Scientist: The target is the retrotransposon gag domain-containing protein from Ficus carica.

Target sequence: MYYNKEILAAQQDEFNSMKQGSMTVMEAVKKFEQLACLCPKLIPNETEKVRRMMKMFQTDIAKQVNVGSSPPTLVSDCISRAIRAKYWINQDKEVRAQIFKAKKEDKAVVKQLQPR

Starting minibinder: SKRAAIIVRILIRRAKNMKEFISEMIQLSMYNARKRRERAAAEAAAEEAEAEEERMSRLHSPVMALFDRIIAFLERLLRRLLQ

The two are predicted to dock like this:
């Protein structure tokens, strides 16, 4: 790959700004690895790789990975925790959606009985 | 019934969430296996490079000593010829 400062800077900018978004954890990891391969100087060791990977994840996932008593030191552990975190976040969202829906229906009934 | 449809929708969402989780855990296992293979290959290459360096280092000293002996002999011979 021929060296070009503008191309390298663009690749580093893409890597630094990359976010999980709507991707699955493993889709995001795959893209992260592709970009990391192009920018090896930005990831000199496992600790920095974990740190950058945590910044890439969705905020709610990253918070749950960090809430434990010991932050991850291995990339594989970081990914495993992120997958588990997403699973429980999605389960919790389902429960909250049902509670919110039930409360909304109760409010609608009360409002019909007490017109303005 | 509307209550049965709600239960089925919940079951479908839970099945999709579990499917994604299992898929992700399988993909992680595949990723870890790939990383183990990459590490093992790098370690084997590093071990071979270290062994080659050691082999060359072991050759360097005796080769230099042999030439030192040859040069020293020639220098002594030259001194004798110039006397």
């Amino acid at each position: 790959m021929y060296y070009n400062k503008e191309i390298l800077a663009a690749q580093q900018d893409e890597f630094n700004s990359m976010k999980q978004g709507s991707m699955t954890v493993m889709e995001a990891v795959k893209k992260f690895e592709q970009l990391a391969c192009l920018c090896p100087k930005l990831i000199p060791n496992e600790t920095e790789k974990v740190r950058r990977m945590m910044k890439m994840f969705q905020t709610d996932i990253a918070k749950q990975v960090n809430v434990g008593s010991s932050p991850p030191t291995l990339v594989s552990d970081c990914i495993s925790r992120a997958i588990r975190a997403k699973y429980w976040i999605n389960q919790d969202k389902e429960v909250r959606a049902q509670i919110f829906k039930a409360k909304k229906e109760d409010k609608a009934v009360v409002k019909q009985l007490q017109p303005r | 019934s509307k209550r049965a449809a709600i239960i089925v929708r919940i079951l479908i969402r839970r099945a999709k969430n579990m499917k994604e989780f299992i898929s992700e855990m399988i993909q992680l296992s595949m990723y870890n296996a790939r990383k183990r293979r990459e590490r093992a290959a790098a370690e084997a290459a590093a071990e071979e490079a270290e062994a080659e360096e050691e082999r060359m280092s072991r050759l360097h000293s005796p080769v230099m000593a042999l030439f030192d002996r040859i040069i020293a002999f020639l220098e002594r011979l030259l001194r004798r010829l110039l006397q």

All structures and binding effects here are computed estimates, untested by experiment.

What does I10S+R14L+E24D do to the binder?

Colleague: It is predicted to bind better and becomes the incumbent, the design that later mutations build on. S10 adds a hydrogen bond to target E94, and L14 rests against that residue, whereas R14 only grazed the target. The shorter D24 keeps a hydrogen bond to the target's V25 backbone but gives up those to T24 and M26. No single mutation can take the credit.

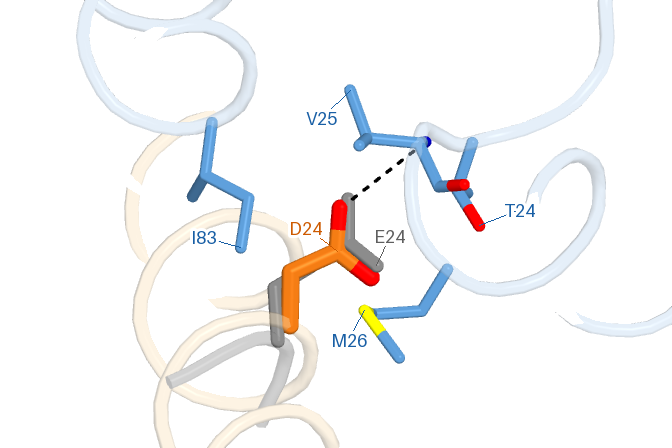
Binder E24D beside target T24, V25, M26 and I83, with the old side chain gray, the new one orange and target residues blue. Each close-up shows one of several predicted models, with close polar atoms joined by dashes; some don't hold up in repeat predictions, and the text doesn't count them.

Scientist: What about adding I6R+L77R?

Colleague: Predicted binding improves, making this the incumbent. I6 hardly reached the target, but the long, positive R6 forms a salt bridge with target E105 and a hydrogen bond to Q98. Binder R3 also pairs with target D106. R77, on the second helix, makes no lasting contact, so R6 is the likelier contributor.

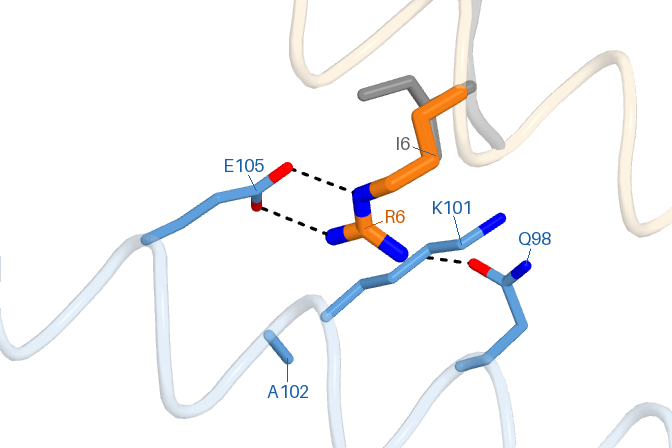
Binder I6R with target Q98, K101 and E105.

Scientist: And R6K+N17D?

Colleague: That mutant is predicted to bind much worse. K6 retains only the salt bridge to target E105, D17 loses the hydrogen bond to the target's Y87 backbone, and binder R3 loses both its salt bridges. Aspartate lacks asparagine's hydrogen-bond donor, which may be part of the cost.

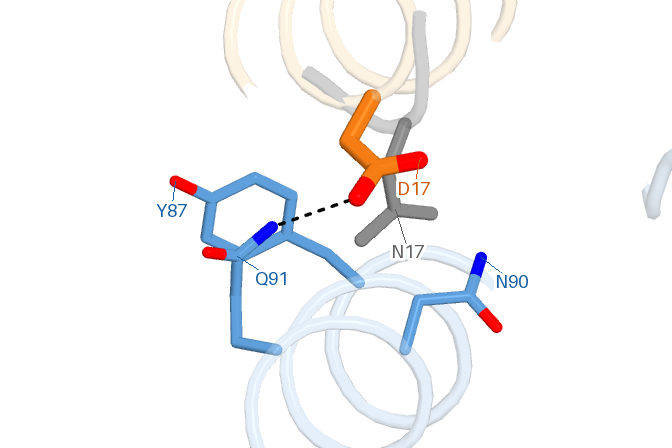
Binder N17D with target Y87, N90 and Q91.

Scientist: How does R13A+D24M+Q27E fare?

Colleague: Much worse binding is predicted. E27 gains a salt bridge to target K30, but A13 loses one to target E94. M24 still fits against the target without bonding to the V25 backbone, suggesting that packing alone is a poor substitute there.

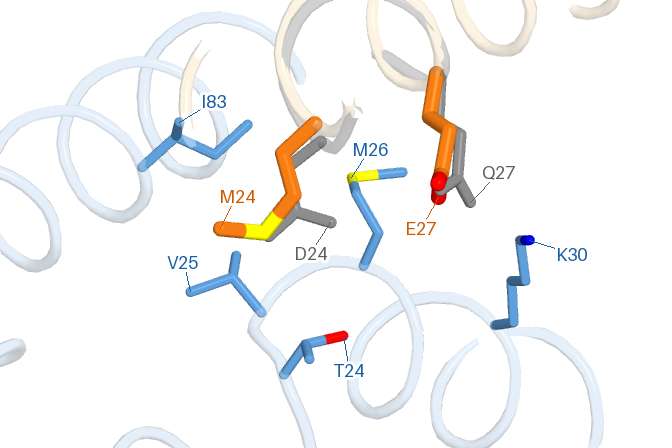
Binder D24M+Q27E with target V25, M26, K30 and I83.

Scientist: What happens with N17L+Y31M?

Colleague: It is predicted to bind about as well, so the incumbent stays. L17 trades hydrogen bonds for packing against target Y87 and N90. M31 loses the tyrosine's bond to target E33 and most of its packing. Either those contacts are dispensable or gains elsewhere, such as binder M18 meeting target Y87, compensate.

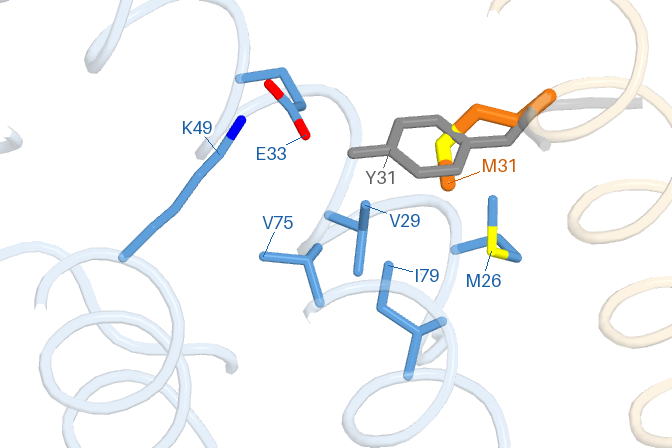
Binder Y31M with target M26, V29, E33 and I79.

Scientist: And R13I+D24F+L28S?

Colleague: Predicted binding is much worse, and the binder cannot be placed reliably, so its new contacts are unknown. The mutations remove side chains that paired with target E94, bonded to the V25 backbone and covered I79 and I83. Any of those losses could matter.

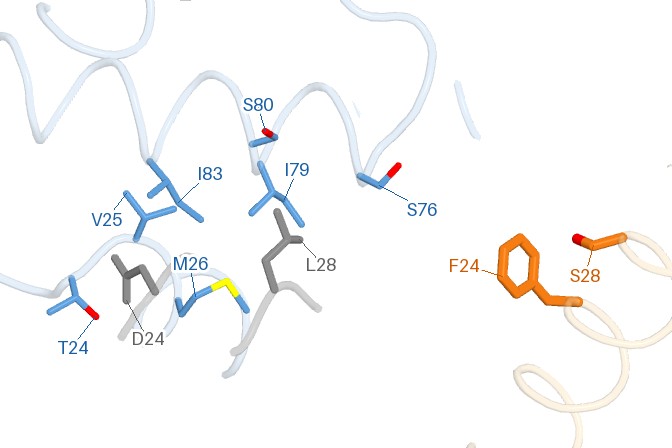
Binder D24F+L28S, superimposed on the incumbent's pose, with target V25, M26, I79 and I83.

Scientist: What about Q27A+L28A?

Colleague: Binding is predicted to be essentially unchanged, and neither mutation is kept. A27 loses a hydrogen bond to target K30, while A28 touches target M26 instead of I79, S80 and I83. Neither larger side chain appears essential.

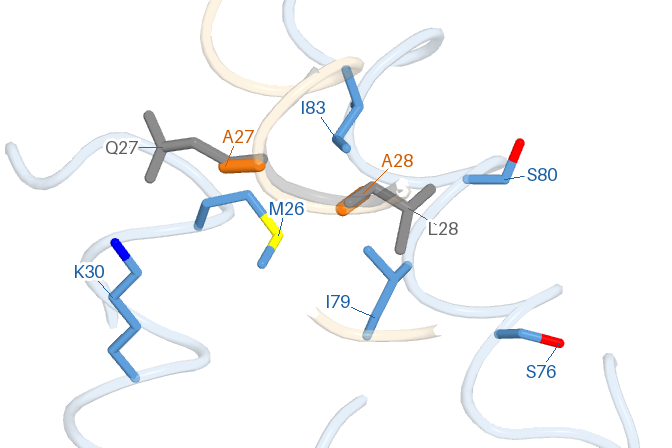
Binder Q27A+L28A with target M26, K30, I79 and I83.

Scientist: How does S10K+D24V compare?

Colleague: It is predicted to bind much worse, with no trustworthy arrangement of the complex. Valine's side chain cannot accept the hydrogen bond from the target's V25 backbone, and lysine may fit poorly where serine bonded to target E94. Both explanations are inferences.

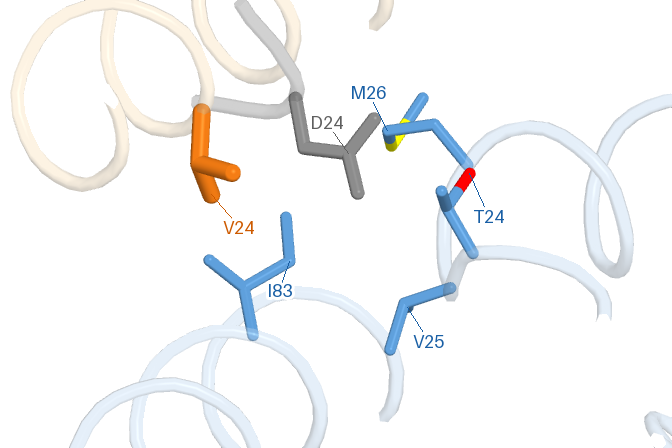
Binder D24V with target T24, V25, M26 and I83.

Scientist: What does R6Y+F21L do?

Colleague: It makes predicted binding much worse. The uncharged Y6 lies against target Q98 but loses the E105 salt bridge, and binder R3's bridges go too. L21 still touches target I83 and Y87 but misses R84, which the larger phenylalanine ring reached.

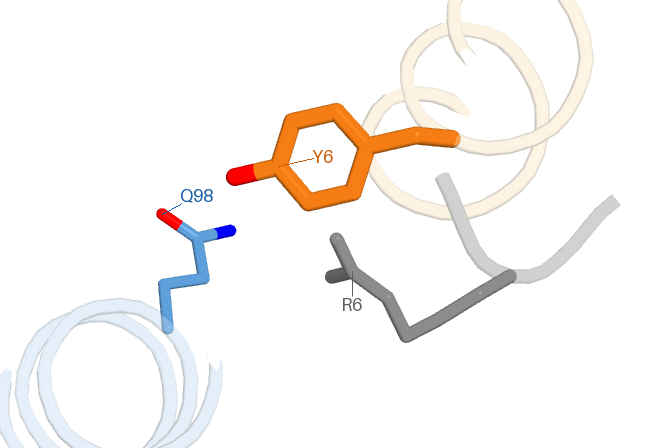
Binder R6Y near target Q98, with the old binder superimposed on the new pose.

Scientist: And S10I+L14R, restoring two starting residues?

Colleague: The prediction is worse binding. I10 cannot hydrogen-bond to target E94, and R14 only brushes the surface where leucine packed. Since D24 stays, this supports a contribution from the S10 and L14 pair, without separating the two.

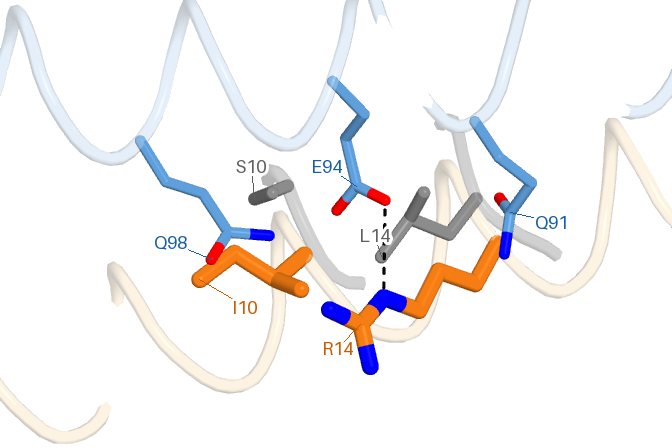
Binder S10I+L14R with target Q91, E94 and Q98.

Scientist: What comes of N17R+Y31T?

Colleague: This mutant is predicted to bind much worse. R17 gains a salt bridge to target E94 but loses the hydrogen bonds to Y87 and Q91. T31 scarcely reaches the target, and binder R3's salt bridges disappear. Because losing Y31 was tolerated earlier, R17 is a plausible cause, though threonine need not behave like methionine.

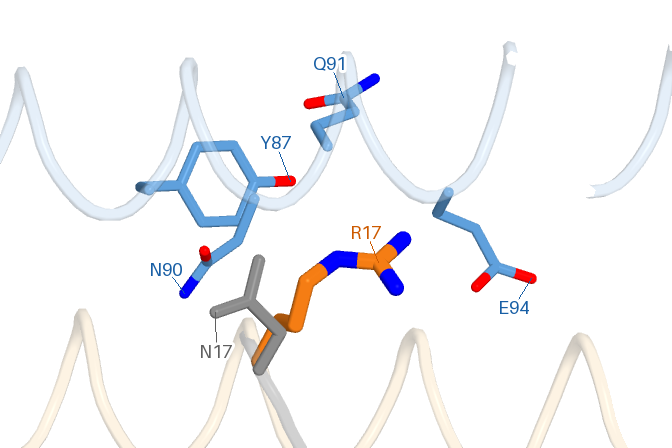
Binder N17R with target Y87, N90, Q91 and E94.

Scientist: How about E20D+F21L?

Colleague: Expect much worse binding. D20 keeps its charge but loses the salt bridge to target K86, probably because it is one carbon shorter. L21 again misses target R84. Both mutants containing F21L fare badly, although neither isolates it.

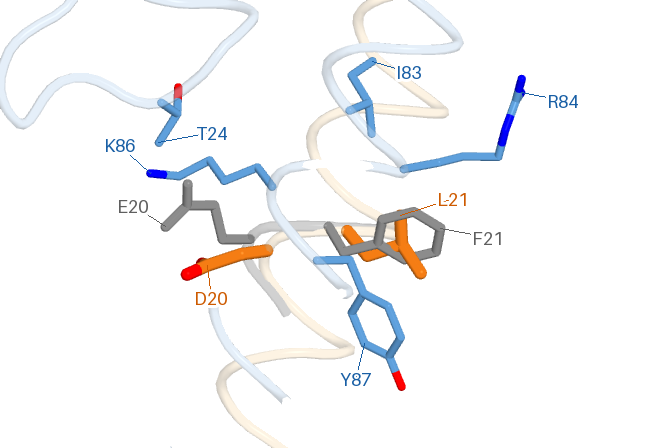
Binder E20D+F21L with target I83, R84, K86 and Y87.

Scientist: And L14F+L28H?

Colleague: It is predicted to bind worse. F14 spreads from target E94 onto Q91 and V95, while H28 adds a hydrogen bond to the target's S76 backbone. These added contacts do not explain the decline, though burying polar histidine beside target I79 and I83 may carry a cost.

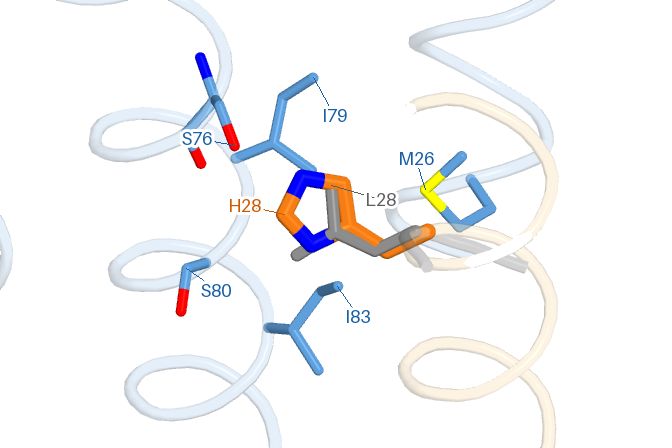
Binder L28H with target S76, I79, S80 and I83.

Scientist: What happens with I22M+A41G?

Colleague: It is predicted to bind much better and becomes the incumbent. Neither position 22, in the binder's first helix, nor 41, in a loop, contacts the target consistently before or after. Binder N17 gains packing against target N90, which hardly explains so large a change. An effect on the binder's own shape or flexibility is possible.

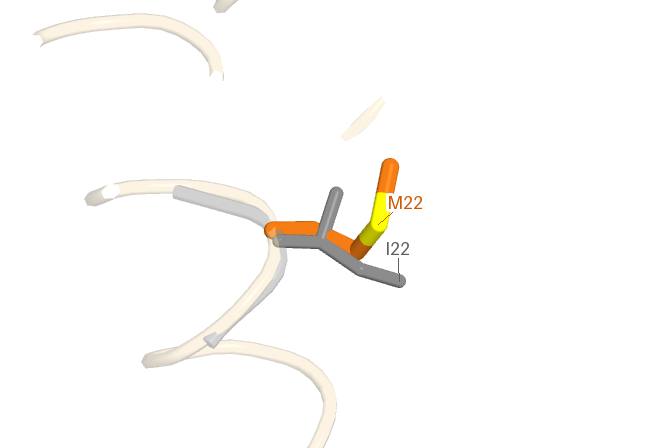
Binder I22M, with no target residue near enough to draw.

Scientist: From there, what does R6I+L28Q do?

Colleague: Predicted binding gets worse. I6 loses the salt bridge to target E105 and the hydrogen bond to Q98. Q28 keeps leucine's contacts and adds hydrogen bonds to target S76 and S80, but its own effect cannot be separated from the loss of R6.

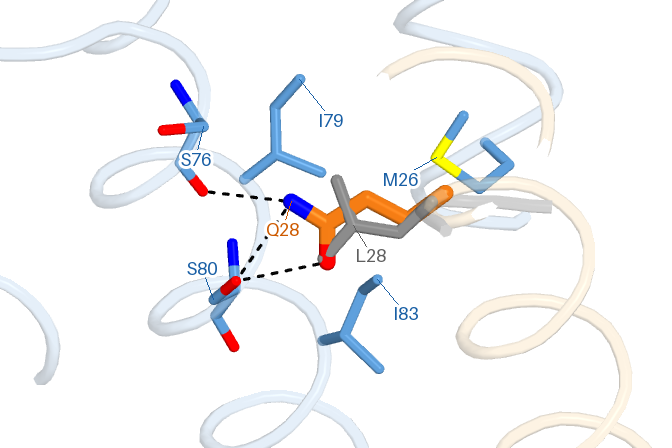
Binder L28Q with target S76, I79, S80 and I83.

Scientist: And N17R+E20N?

Colleague: This pair is also predicted to bind worse. R17 still bonds to target Q91, but no longer to N90 or the Y87 backbone. Neutral N20 loses glutamate's salt bridge to target K86, and binder R3 again loses its bridges.

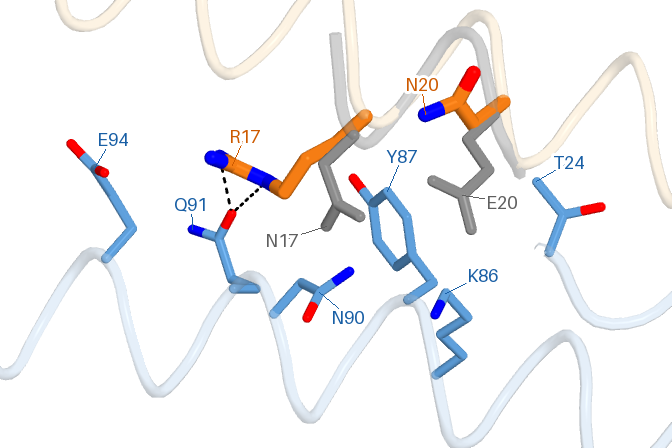
Binder N17R+E20N with target K86, Y87, N90 and Q91.

Scientist: How does R3F+E20K fare?

Colleague: Worse binding is predicted. Neither new side chain holds a contact. F3 gives up the salt bridges to target E105 and D106, and K20 reverses the charge that paired with target K86, so lost charge pairing is the likely reason.

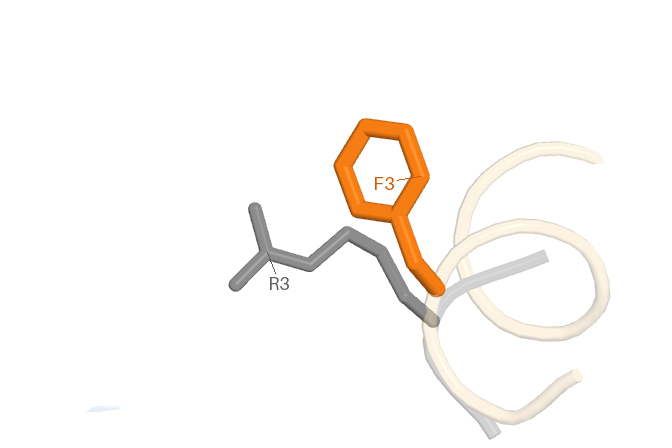
Binder R3F, with the old binder superimposed on the new pose and no target residue near enough to draw.

Scientist: Which design is best overall?

Colleague: The incumbent, carrying I6R+I10S+R14L+I22M+E24D+A41G+L77R, which is predicted to bind much better than the start and has a confidently modeled interface.

Its sequence: SKRAARIVRSLIRLAKNMKEFMSDMIQLSMYNARKRRERAGAEAAAEEAEAEEERMSRLHSPVMALFDRIIAFLERRLRRLLQ

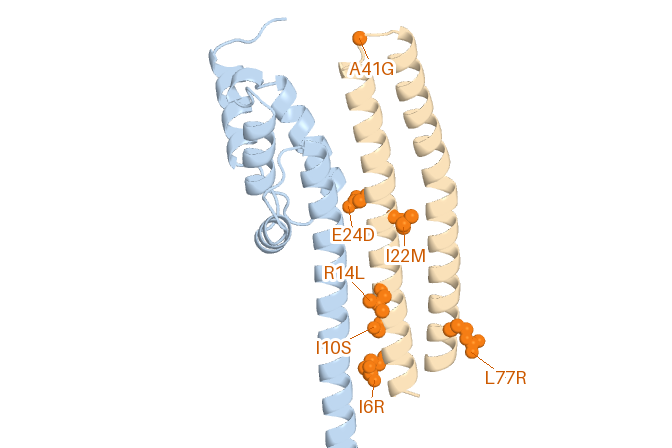
The final complex, with the target pale blue, the binder pale orange and side chains changed from the start as orange spheres.

Scientist: What does this target want from a binder?

Colleague: The predictions favor a first helix with arginines at 3 and 6 facing the target's acidic E105 and D106 patch, and a small polar S10 and aliphatic L14 beside target E94, which binder R13 also pairs with. Further along, they favor an uncharged residue at 17, glutamate at 20 to reach target K86, an aromatic ring at 21 against target I83, R84 and Y87, and aspartate at 24 for the target's V25 backbone. Binder M22 and G41 are favored together, for unclear reasons, while 27, 28 and 31 tolerate some smaller side chains.

Since mutations always came in groups, the warnings are tentative: avoid charge at 17, hydrophobic replacements at 24, polar ones at 28, shortening 20 or 21, and removing the arginines at 3 and 6.